# Antibody changes against Entamoeba ribosomal protein L38

The target is the putative 60S ribosomal protein L38 from Entamoeba: MRELNLKRVGWFPKQVQEFKQILKLLKSGSIRAVRVKTNGENTKFKVRCAKYLYTYICADKAKAEELKKAIPKDIHVVEIAKKAPKAE

Starting antibody Fv (chains numbered sequentially and prefixed H: or L:, target residues unprefixed): VH: QVQLVQSGAEVKKPGASVKVSCKASGYTFLDYTLNWVRQAPRQGLEWMGMIYPLLGTIRYAQKFKDRVTMTRDTSTSTVYMELSSLRSEDTAVYYCARLPFPNPSLRYSYWGQGTLVTVSS VL: DIVMTQTPLSLSVTPGQPASISCRSSESLVDDEGINYLYWYLHKPGQPPQLLIYLASKRLSGVPDRFSGSGSGTDFTLKISRVEAEDVGVYYCMQAWGGDYTFGGGTKVEIK

The two are predicted to dock like this:
């Protein structure tokens, strides 16, 4: 069963629960892309690597901003669910 | 104007090591990865690895990971690549480069001038 | 590692005639948004590699429109509609999908 899905090997979800773990992932240099979504108090990071899609949920807005700044500018970062709060 | 300036050509004997430098200017050094790519006469282009200066993040190509060491000096905006246990097959031009991947929004390719390393007995 | 196979290994082209270079990858290079992480470089002796095409089909600013890239997944093509003397060199495809970035073996283009 698992082999039948091997063409989508890079879609295996894996949850990361600690800030140190996601920072270690960034230090590994194995990241292709990052998607960032803010849902109220939480900021969800989806980190695309070769085999896994890692998910980290950060409840601390200051740490979330710190993590965003640590991502190399040559990594694709997509922020999701931003609406233009001021139309001008 | 992004510039990557590399150290000069080197001649080495088999079994020795070589350390090539790449000094960056014209952009925020800490924010972008630098890659090492070599061109051998018969092998073509080979990616050797990358370093992300802000965090000191390093990724080595599997082919070279046992023999290559990459470092950086943030005070001089310089990265280094050291290749040990040199063989004649390591004779190549070595480039440092800022590459537009993996980010699909980037549209640049900045390369150093290249450093010829010749390995001869 | 993802193996990139280029054909042909060399081309000898009469000036003004078209050229076509094939690149095949051992794994798909397209993501779930349809983006192909495939790049075409030209390497001329004495110069660093020069990016021509990014994301399989997008021409870098300043690259002549006689260069075009196409393909998706595992099969990609670079076409030169009319080869000129300045186009001589070795052309490489390169993938940025896998853990290690890998180049094809190269295609040498010469003027006959």
């Amino acid at each position: 069963m698992r082999e039948l899905n091997l063409k989508r090997v890079g879609w295996f979800p894996k949850q990361v629960q600690e800030f140190k773990q996601i920072l270690k992932l960034l230090k590994s240099g194995s990241i292709r892309a990052v998607r960032v979504k803010t849902n109220g108090e939480n900021t969800k990071f989806k980190v695309r690597c070769a085999k896994y899609l890692y998910t980290y949920i950060c409840a601390d807005k200051a740490k979330a901003e710190e993590l965003k700044k640590a991502i190399p500018k040559d990594i694709h970062v997509v922020e999701i669910a931003k609406k233009a709060p001021k139309a001008e | 104007q992004v510039q990557l300036v590399q150290s000069g050509a080197e001649v080495k004997k088999p079994g020795a090591s070589v350390k090539v430098s790449c000094k960056a200017s014209g952009y925020t050094f800490l924010d972008y990865t630098l890659n090492w790519v070599r061109q051998a006469p018969r092998q073509g282009l080979e990616w050797m690895g990358m370093i992300y200066p802000l965090l000191g993040t390093i990724r080595y190509a599997q082919k070279f990971k046992d023999r290559v060491t990459m470092t950086r000096d943030t005070s001089t905006s310089t990265v280094y690549m050291e290749l040990s246990s040199l063989r004649s097959e390591d004779t190549a031009v070595y480039y440092c480069a800022r590459l537009p991947f993996p980010n699909p929004s980037l549209r640049y390719s900045y390369w150093g001038q290249g450093t010829l390393v010749t390995v001869s007995s | 590692d993802i193996v990139m196979t280029q054909t042909p290994l060399s081309l000898s082209v009469t000036p003004g005639q078209p050229a076509s270079i094939s690149c095949r990858s051992s794994e798909s290079l397209v993501d779930d948004e349809g983006i192909n992480y495939l790049y075409w470089y030209l390497h001329k002796p004495g110069q660093p590699p020069q990016l021509l095409i990014y994301l399989a089909s997008k021409r870098l600013s300043g690259v002549p429109d006689r260069f075009s890239g196409s393909g998706s997944g595992t099969d990609f093509t670079l076409k030169i509609s009319r080869v000129e003397a300045e186009d001589v060199g070795v052309y490489y495809c390169m993938q940025a999908w896998g853990g290690d970035y890998t180049f094809g073996g190269g295609t040498k283009v010469e003027i006959k």

None of these antibodies has been made or tested; their structures and binding effects are all predictions.

## Trial 1

Estimate whether combining H:Y32->D, H:P104->L and H:S105->T improves, impairs or maintains binding.

Prediction: Likely impairs it greatly. In the starting design, H:Y32 in CDR-H1 rests against K73 and H:P104 in CDR-H3 against H76, while H:S105 has no stable contact. The variant cannot be placed reliably on the target, so its contacts are unknown. The starting design remains the baseline.

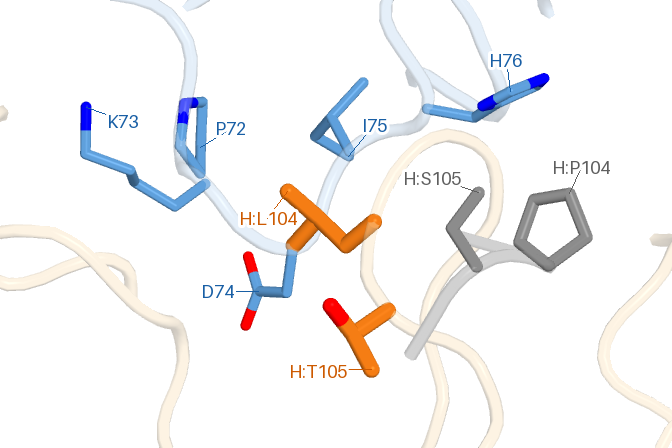
H:P104->L and H:S105->T overlaid on the earlier pose near P72 to H76, with old side chains gray, new ones orange and target residues blue. The close-ups each come from a single predicted structure, whose polar contacts are dashed; the text goes by what most predictions agree on, which may be fewer bonds.

## Trial 2

What's the verdict on H:Y108->H?

Prediction: Favourable, with improved binding expected. This CDR-H3 tyrosine only grazes D74, and the smaller histidine makes no lasting contact. Elsewhere, H:T57 stops packing against S28. The contacts do not explain the gain, but the change enters the baseline.

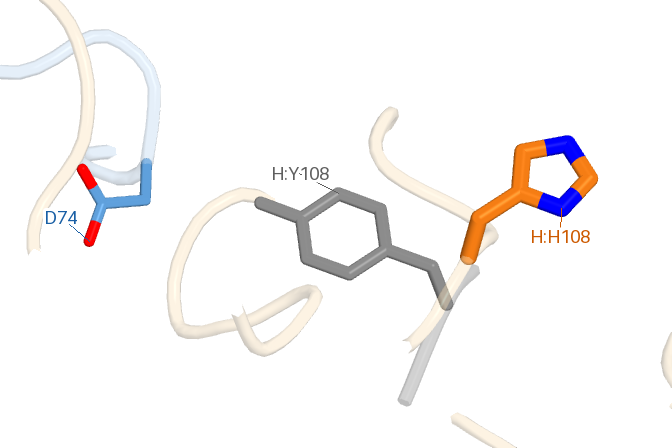
H:Y108->H beside target D74.

## Trial 3

Would you keep or drop the variant with H:Y52->A, H:T57->Q and H:R59->Q?

Prediction: Drop it; modelled binding suffers badly. In the baseline's CDR-H2, H:Y52 lies against A70 and P72 and hydrogen-bonds to the A70 backbone, H:T57 touches K27, and H:R59 bonds to the G29 backbone. No dependable pose emerges for the variant. Removing the aromatic ring is a plausible cause, though it is not tested alone.

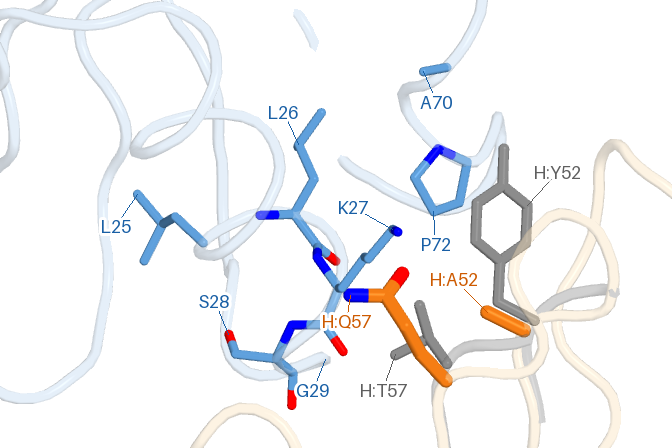
H:T57->Q and H:Y52->A overlaid on the earlier pose near K27, S28, G29, A70 and P72.

## Trial 4

Suppose H:I58->T, H:P102->T and L:G99->S are introduced. What happens to binding?

Prediction: Computed binding increases greatly. H:P102 in CDR-H3 packs against I75, whereas threonine hydrogen-bonds to the backbones of R32, D74 and H76 and also pairs its own backbone with that of D74. It offers a hydroxyl and a backbone NH, both of which proline lacks.

H:I58 in CDR-H2 loses a faint touch on S28, and neither H:T58 nor L:S99 in CDR-L3 holds a steady contact. H:T102 therefore seems the likeliest contributor, although this trial does not isolate it. All three changes are carried forward.

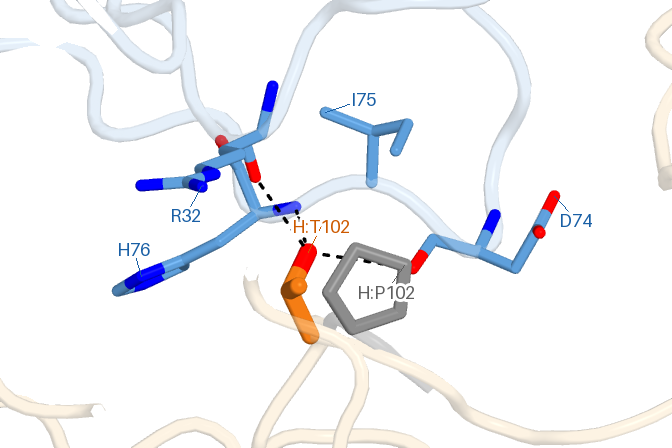
H:P102->T with target R32, D74, I75 and H76.

## Trial 5

Do H:P100->N, L:Y37->M and L:A96->Y reduce the binder's affinity for the target?

Prediction: Yes, they sharply reduce predicted affinity, so the baseline stands. H:P100 in CDR-H3 loses its light touch on D74. Packing against R32 passes from L:Y37 in CDR-L1 to the new L:Y96 in CDR-L3. Meanwhile, H:Y52 and H:L54 stop packing against A70, and H:Y52 meets K27 and G29, suggesting that the antibody shifts to a poorer fit.

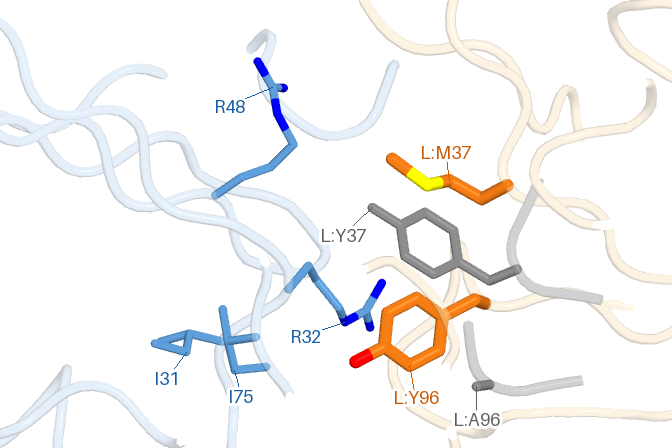
L:A96->Y and L:Y37->M with target I31, R32, R48 and I75.

## Trial 6

Does L:V30->L improve binding to the target?

Prediction: No, it is expected to be roughly neutral. Neither side chain at this CDR-L1 position engages the target steadily, which may be why a slightly larger hydrophobic residue matters little. The baseline keeps valine.

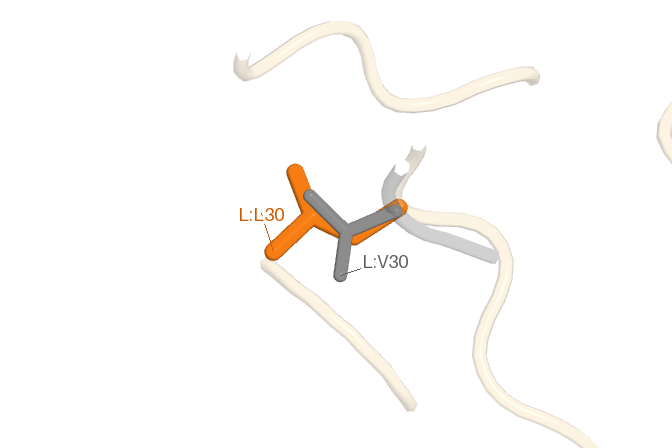
L:V30->L, with no target residue near enough to draw.

## Trial 7

Estimate whether combining H:Y52->E, H:F101->P and H:T102->V improves, impairs or maintains binding.

Prediction: Likely impairs it severely, and the baseline is retained. The changes remove the tyrosine ring at A70 and P72, the CDR-H3 phenylalanine ring at D74, and the threonine hydroxyl facing the target backbone. Valine resembles threonine in shape, but its side chain cannot hydrogen-bond. Any of these losses could matter, and the variant's placement is too uncertain to describe new contacts.

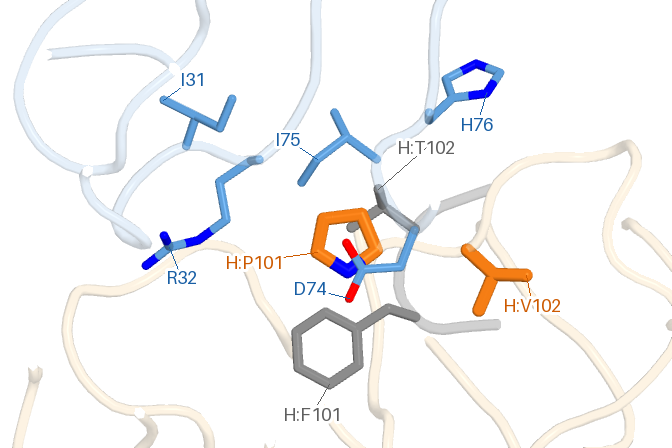
H:T102->V and H:F101->P with target I31, R32 and D74 to H76.

## Trial 8

What's the verdict on H:L99->N, H:F101->Y and H:L106->N?

Prediction: Unfavourable, with much weaker modelled binding. H:N99 skims D74 as leucine does, but H:N106 loses its packing there, and H:Y101 lies against R32 and I75 instead. H:T102 also loses its side-chain bond to the D74 backbone, and light-chain packing against V9 and W11 disappears. These more polar residues may disturb how CDR-H3 fits around D74. None is kept.

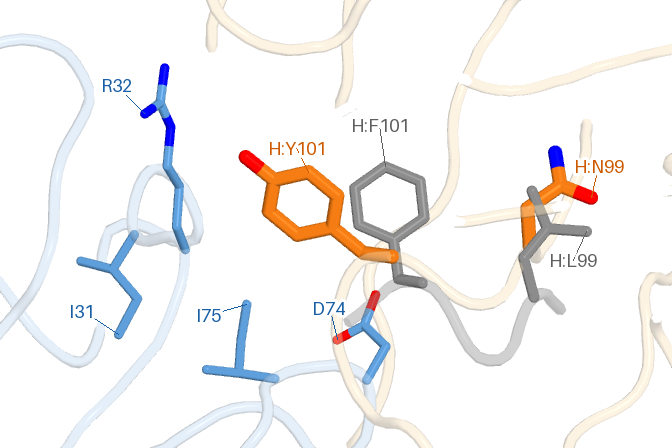
H:F101->Y and H:L99->N with target I31, R32, D74 and I75.

## Trial 9

Would you keep the L:A96->S variant or drop it?

Prediction: Drop it; predicted binding suffers. Alanine only brushes R32, while serine hydrogen-bonds to it through its own backbone. However, neighbouring L:W97 loses contact with V9. Since tyrosine here also belongs to a weaker variant, a small nonpolar residue may suit this part of CDR-L3. An added hydrogen bond does not guarantee a gain.

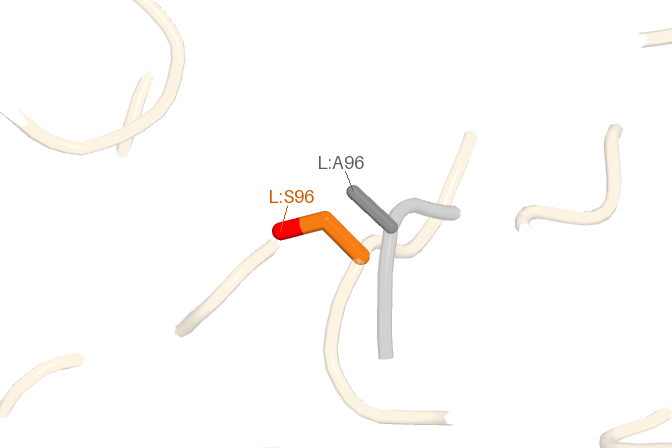
L:A96->S, with no target residue close enough to show.

## Trial 10

Suppose H:Y52->W is introduced. What happens to binding?

Prediction: Computed binding decreases, so tyrosine stays. Tryptophan keeps the packing against A70 and P72 and adds I71, but lacks the hydrogen bond to the A70 backbone. H:L54 also leaves A70 and L:W97 leaves V9, although H:T57 gains contacts with K27 and S28. The larger ring apparently cannot make up for tyrosine's hydroxyl and fit.

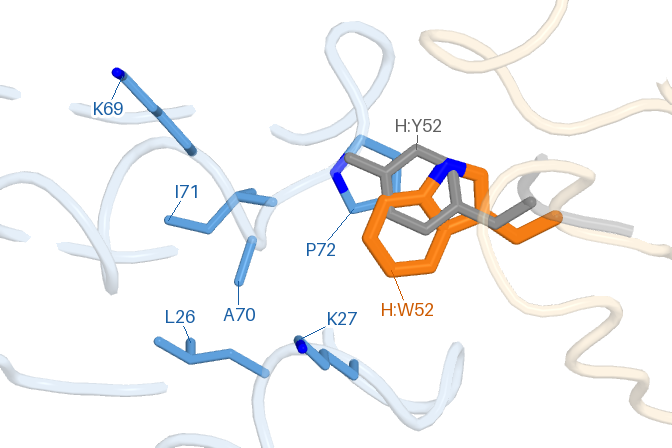
H:Y52->W with target L26, K27 and K69 to P72.

## Trial 11

Do H:L54->M, H:N103->R and H:P104->R reduce the binder's affinity for the target?

Prediction: Yes, a large reduction is expected, and the baseline holds. H:L54 in CDR-H2 touches A70, H:N103 in CDR-H3 bonds to the backbones of K73 and D74, and H:P104 rests on H76. The variant has no trustworthy pose. Adjacent arginines may be too bulky and too positive for a target loop carrying K73, but their effect cannot be separated from methionine's.

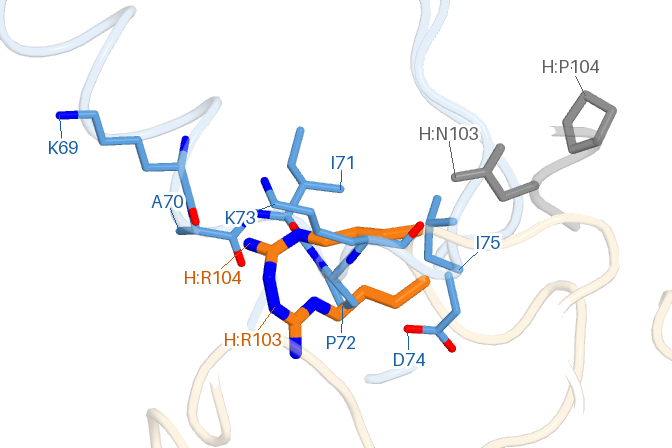
H:N103->R and H:P104->R overlaid on the earlier pose near K69 to I75.

## Trial 12

Do H:T57->V, H:P100->S and H:F101->L improve binding to the target?

Prediction: No, they make modelled binding far worse and are discarded. H:V57 keeps contact with K27 and adds L26, but H:S100 loses proline's faint contact with D74 and H:L101 scarcely reaches that residue. Both H:T102 and H:N103 lose their backbone pairing with D74. The rigid proline and broad phenylalanine may help hold CDR-H3 in position for those bonds.

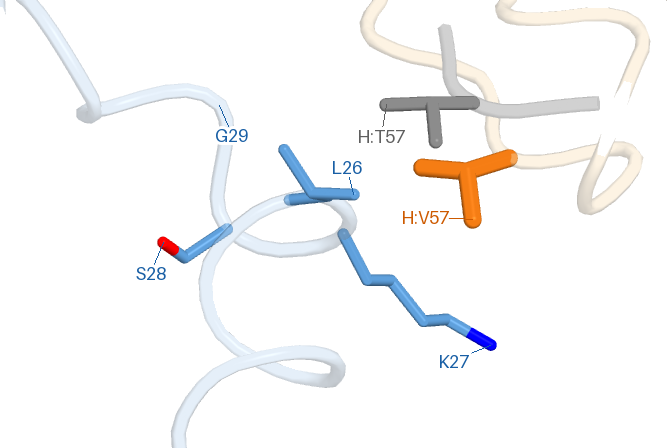
H:T57->V with target L26 to G29.

## Trial 13

Estimate whether combining H:Y52->W, H:L55->T and H:T102->S improves, impairs or maintains binding.

Prediction: Likely impairs it, leaving the baseline in place. Tryptophan again packs more widely but loses the A70 hydrogen bond. In CDR-H2, H:T55 meets K27 where leucine meets L26. H:S102 retains threonine's bonds except the side-chain bond to the D74 backbone. Because H:Y52->W alone already weakens predicted binding, the effects of the other changes remain unclear.

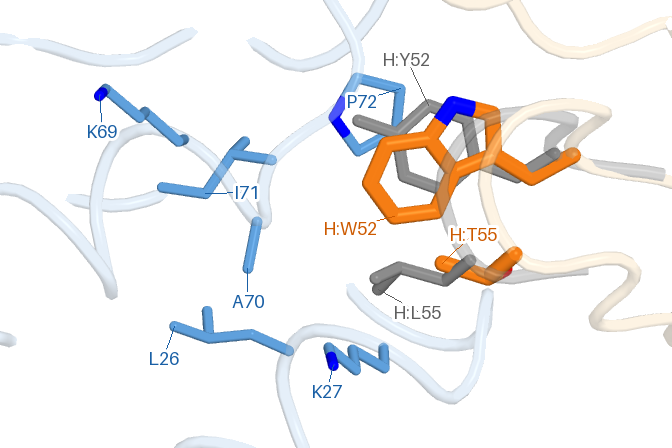
H:Y52->W and H:L55->T with target L26, K27 and K69 to P72.

## Trial 14

What's the verdict on H:F101->V, H:P104->V and L:D32->V?

Prediction: Unfavourable, with far weaker binding expected. H:V101 hardly reaches D74, while H:V104 preserves the packing against H76. In CDR-L1, L:V32 still touches W11 but, being uncharged, cannot form aspartate's salt bridge with R48. The lost charge pair and lost ring may both contribute. The baseline is unchanged.

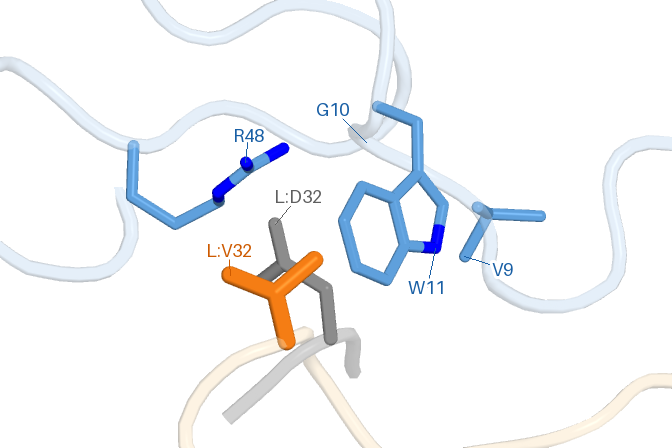
L:D32->V with target V9, G10, W11 and R48.

## Trial 15

Would you keep or drop the variant with H:G56->D, L:I35->N and L:Y101->R?

Prediction: Keep it; computed binding improves, and this becomes the baseline. None of the original residues has a stable target contact. Afterwards, H:D56 in CDR-H2 still has none, L:N35 in CDR-L1 grazes H76, and L:R101 in CDR-L3 grazes D74.

The benefit may be indirect. H:T57 and L:S99 gain bonds to the K27 and G29 backbones respectively, and H:F101 reaches R32. In exchange, H:R59 loses its bond to G29, H:T102 its side-chain bond to D74, and H:T33 its packing against P72. No single change can be credited.

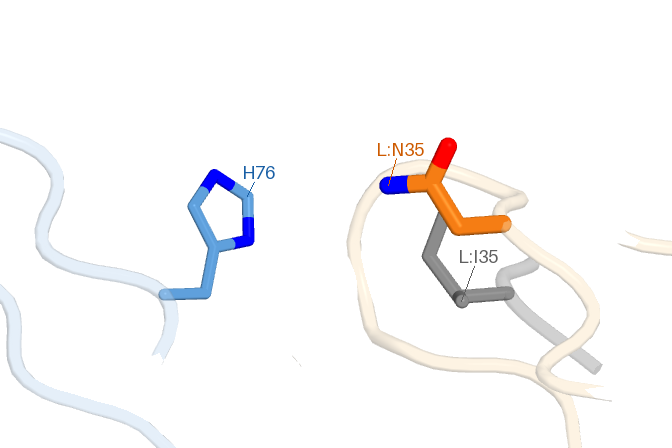
L:I35->N near target H76, with the earlier binder overlaid on the variant's pose.

## Trial 16

Suppose H:F101->V is introduced alone. What happens to binding?

Prediction: Modelled binding decreases, so phenylalanine stays. Its ring spans R32, D74 and I75, whereas valine reaches only D74. H:Y32 gains contact with D74, but L:W97 loses its backbone bond to R32. Phenylalanine's size and nonpolar ring both seem useful, consistent with the weaker combinations containing proline, leucine or tyrosine here.

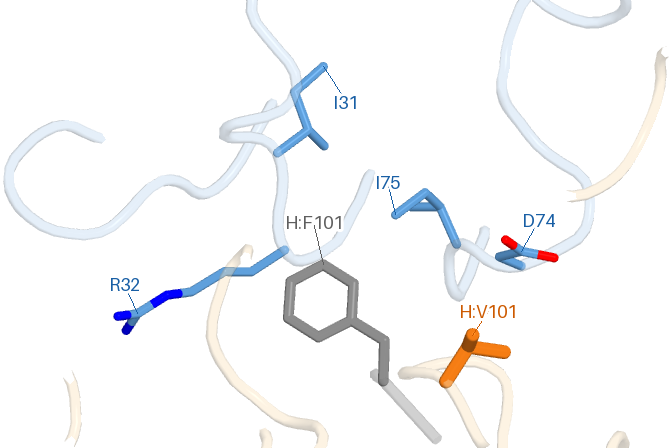
H:F101->V with target I31, R32, D74 and I75.

## What this target wants from a binder

The best design comes from trial 15 and is predicted to bind far better than the start. It carries H:G56->D, H:I58->T, H:P102->T, H:Y108->H, L:I35->N, L:G99->S and L:Y101->R.

Its sequence: VH: QVQLVQSGAEVKKPGASVKVSCKASGYTFLDYTLNWVRQAPRQGLEWMGMIYPLLDTTRYAQKFKDRVTMTRDTSTSTVYMELSSLRSEDTAVYYCARLPFTNPSLRHSYWGQGTLVTVSS VL: DIVMTQTPLSLSVTPGQPASISCRSSESLVDDEGNNYLYWYLHKPGQPPQLLIYLASKRLSGVPDRFSGSGSGTDFTLKISRVEAEDVGVYYCMQAWGSDRTFGGGTKVEIK

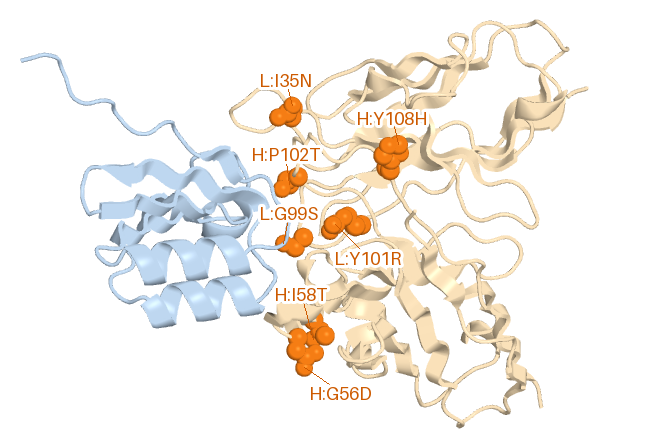
The final complex, with the target pale blue, the binder pale orange and side chains that differ from the start as orange spheres.

The predictions favour a binder that grips the target's P72 to H76 loop, largely by its backbone. Small hydrogen-bonding residues suit this job: H:T33, H:T102 and H:N103 converge on D74, while H:D31 pairs with the K73 backbone. Around them, the predictions favour nonpolar packing from H:F101, H:P104 and H:L106, and tyrosine at H:52 to combine ring packing with a bond to A70. Single changes support H:Y52 and H:F101; the other preferences rest on contacts or grouped changes.

At the edges, H:L54 covers A70, and H:L55, H:T57 and L:S99 engage L26 to G29. Acidic L:D32 and L:E33 pair with R48 and R35 respectively, and aromatic L:W97 lies against R32 and R48.

The predictions disfavour shrinking H:F101, enlarging H:Y52 or replacing L:A96. They also disfavour combinations that put arginines at H:103 and H:104, make the CDR-H3 leucines polar, or remove the charge of L:D32. Positions with little direct contact are worth exploring, since every predicted improvement includes one.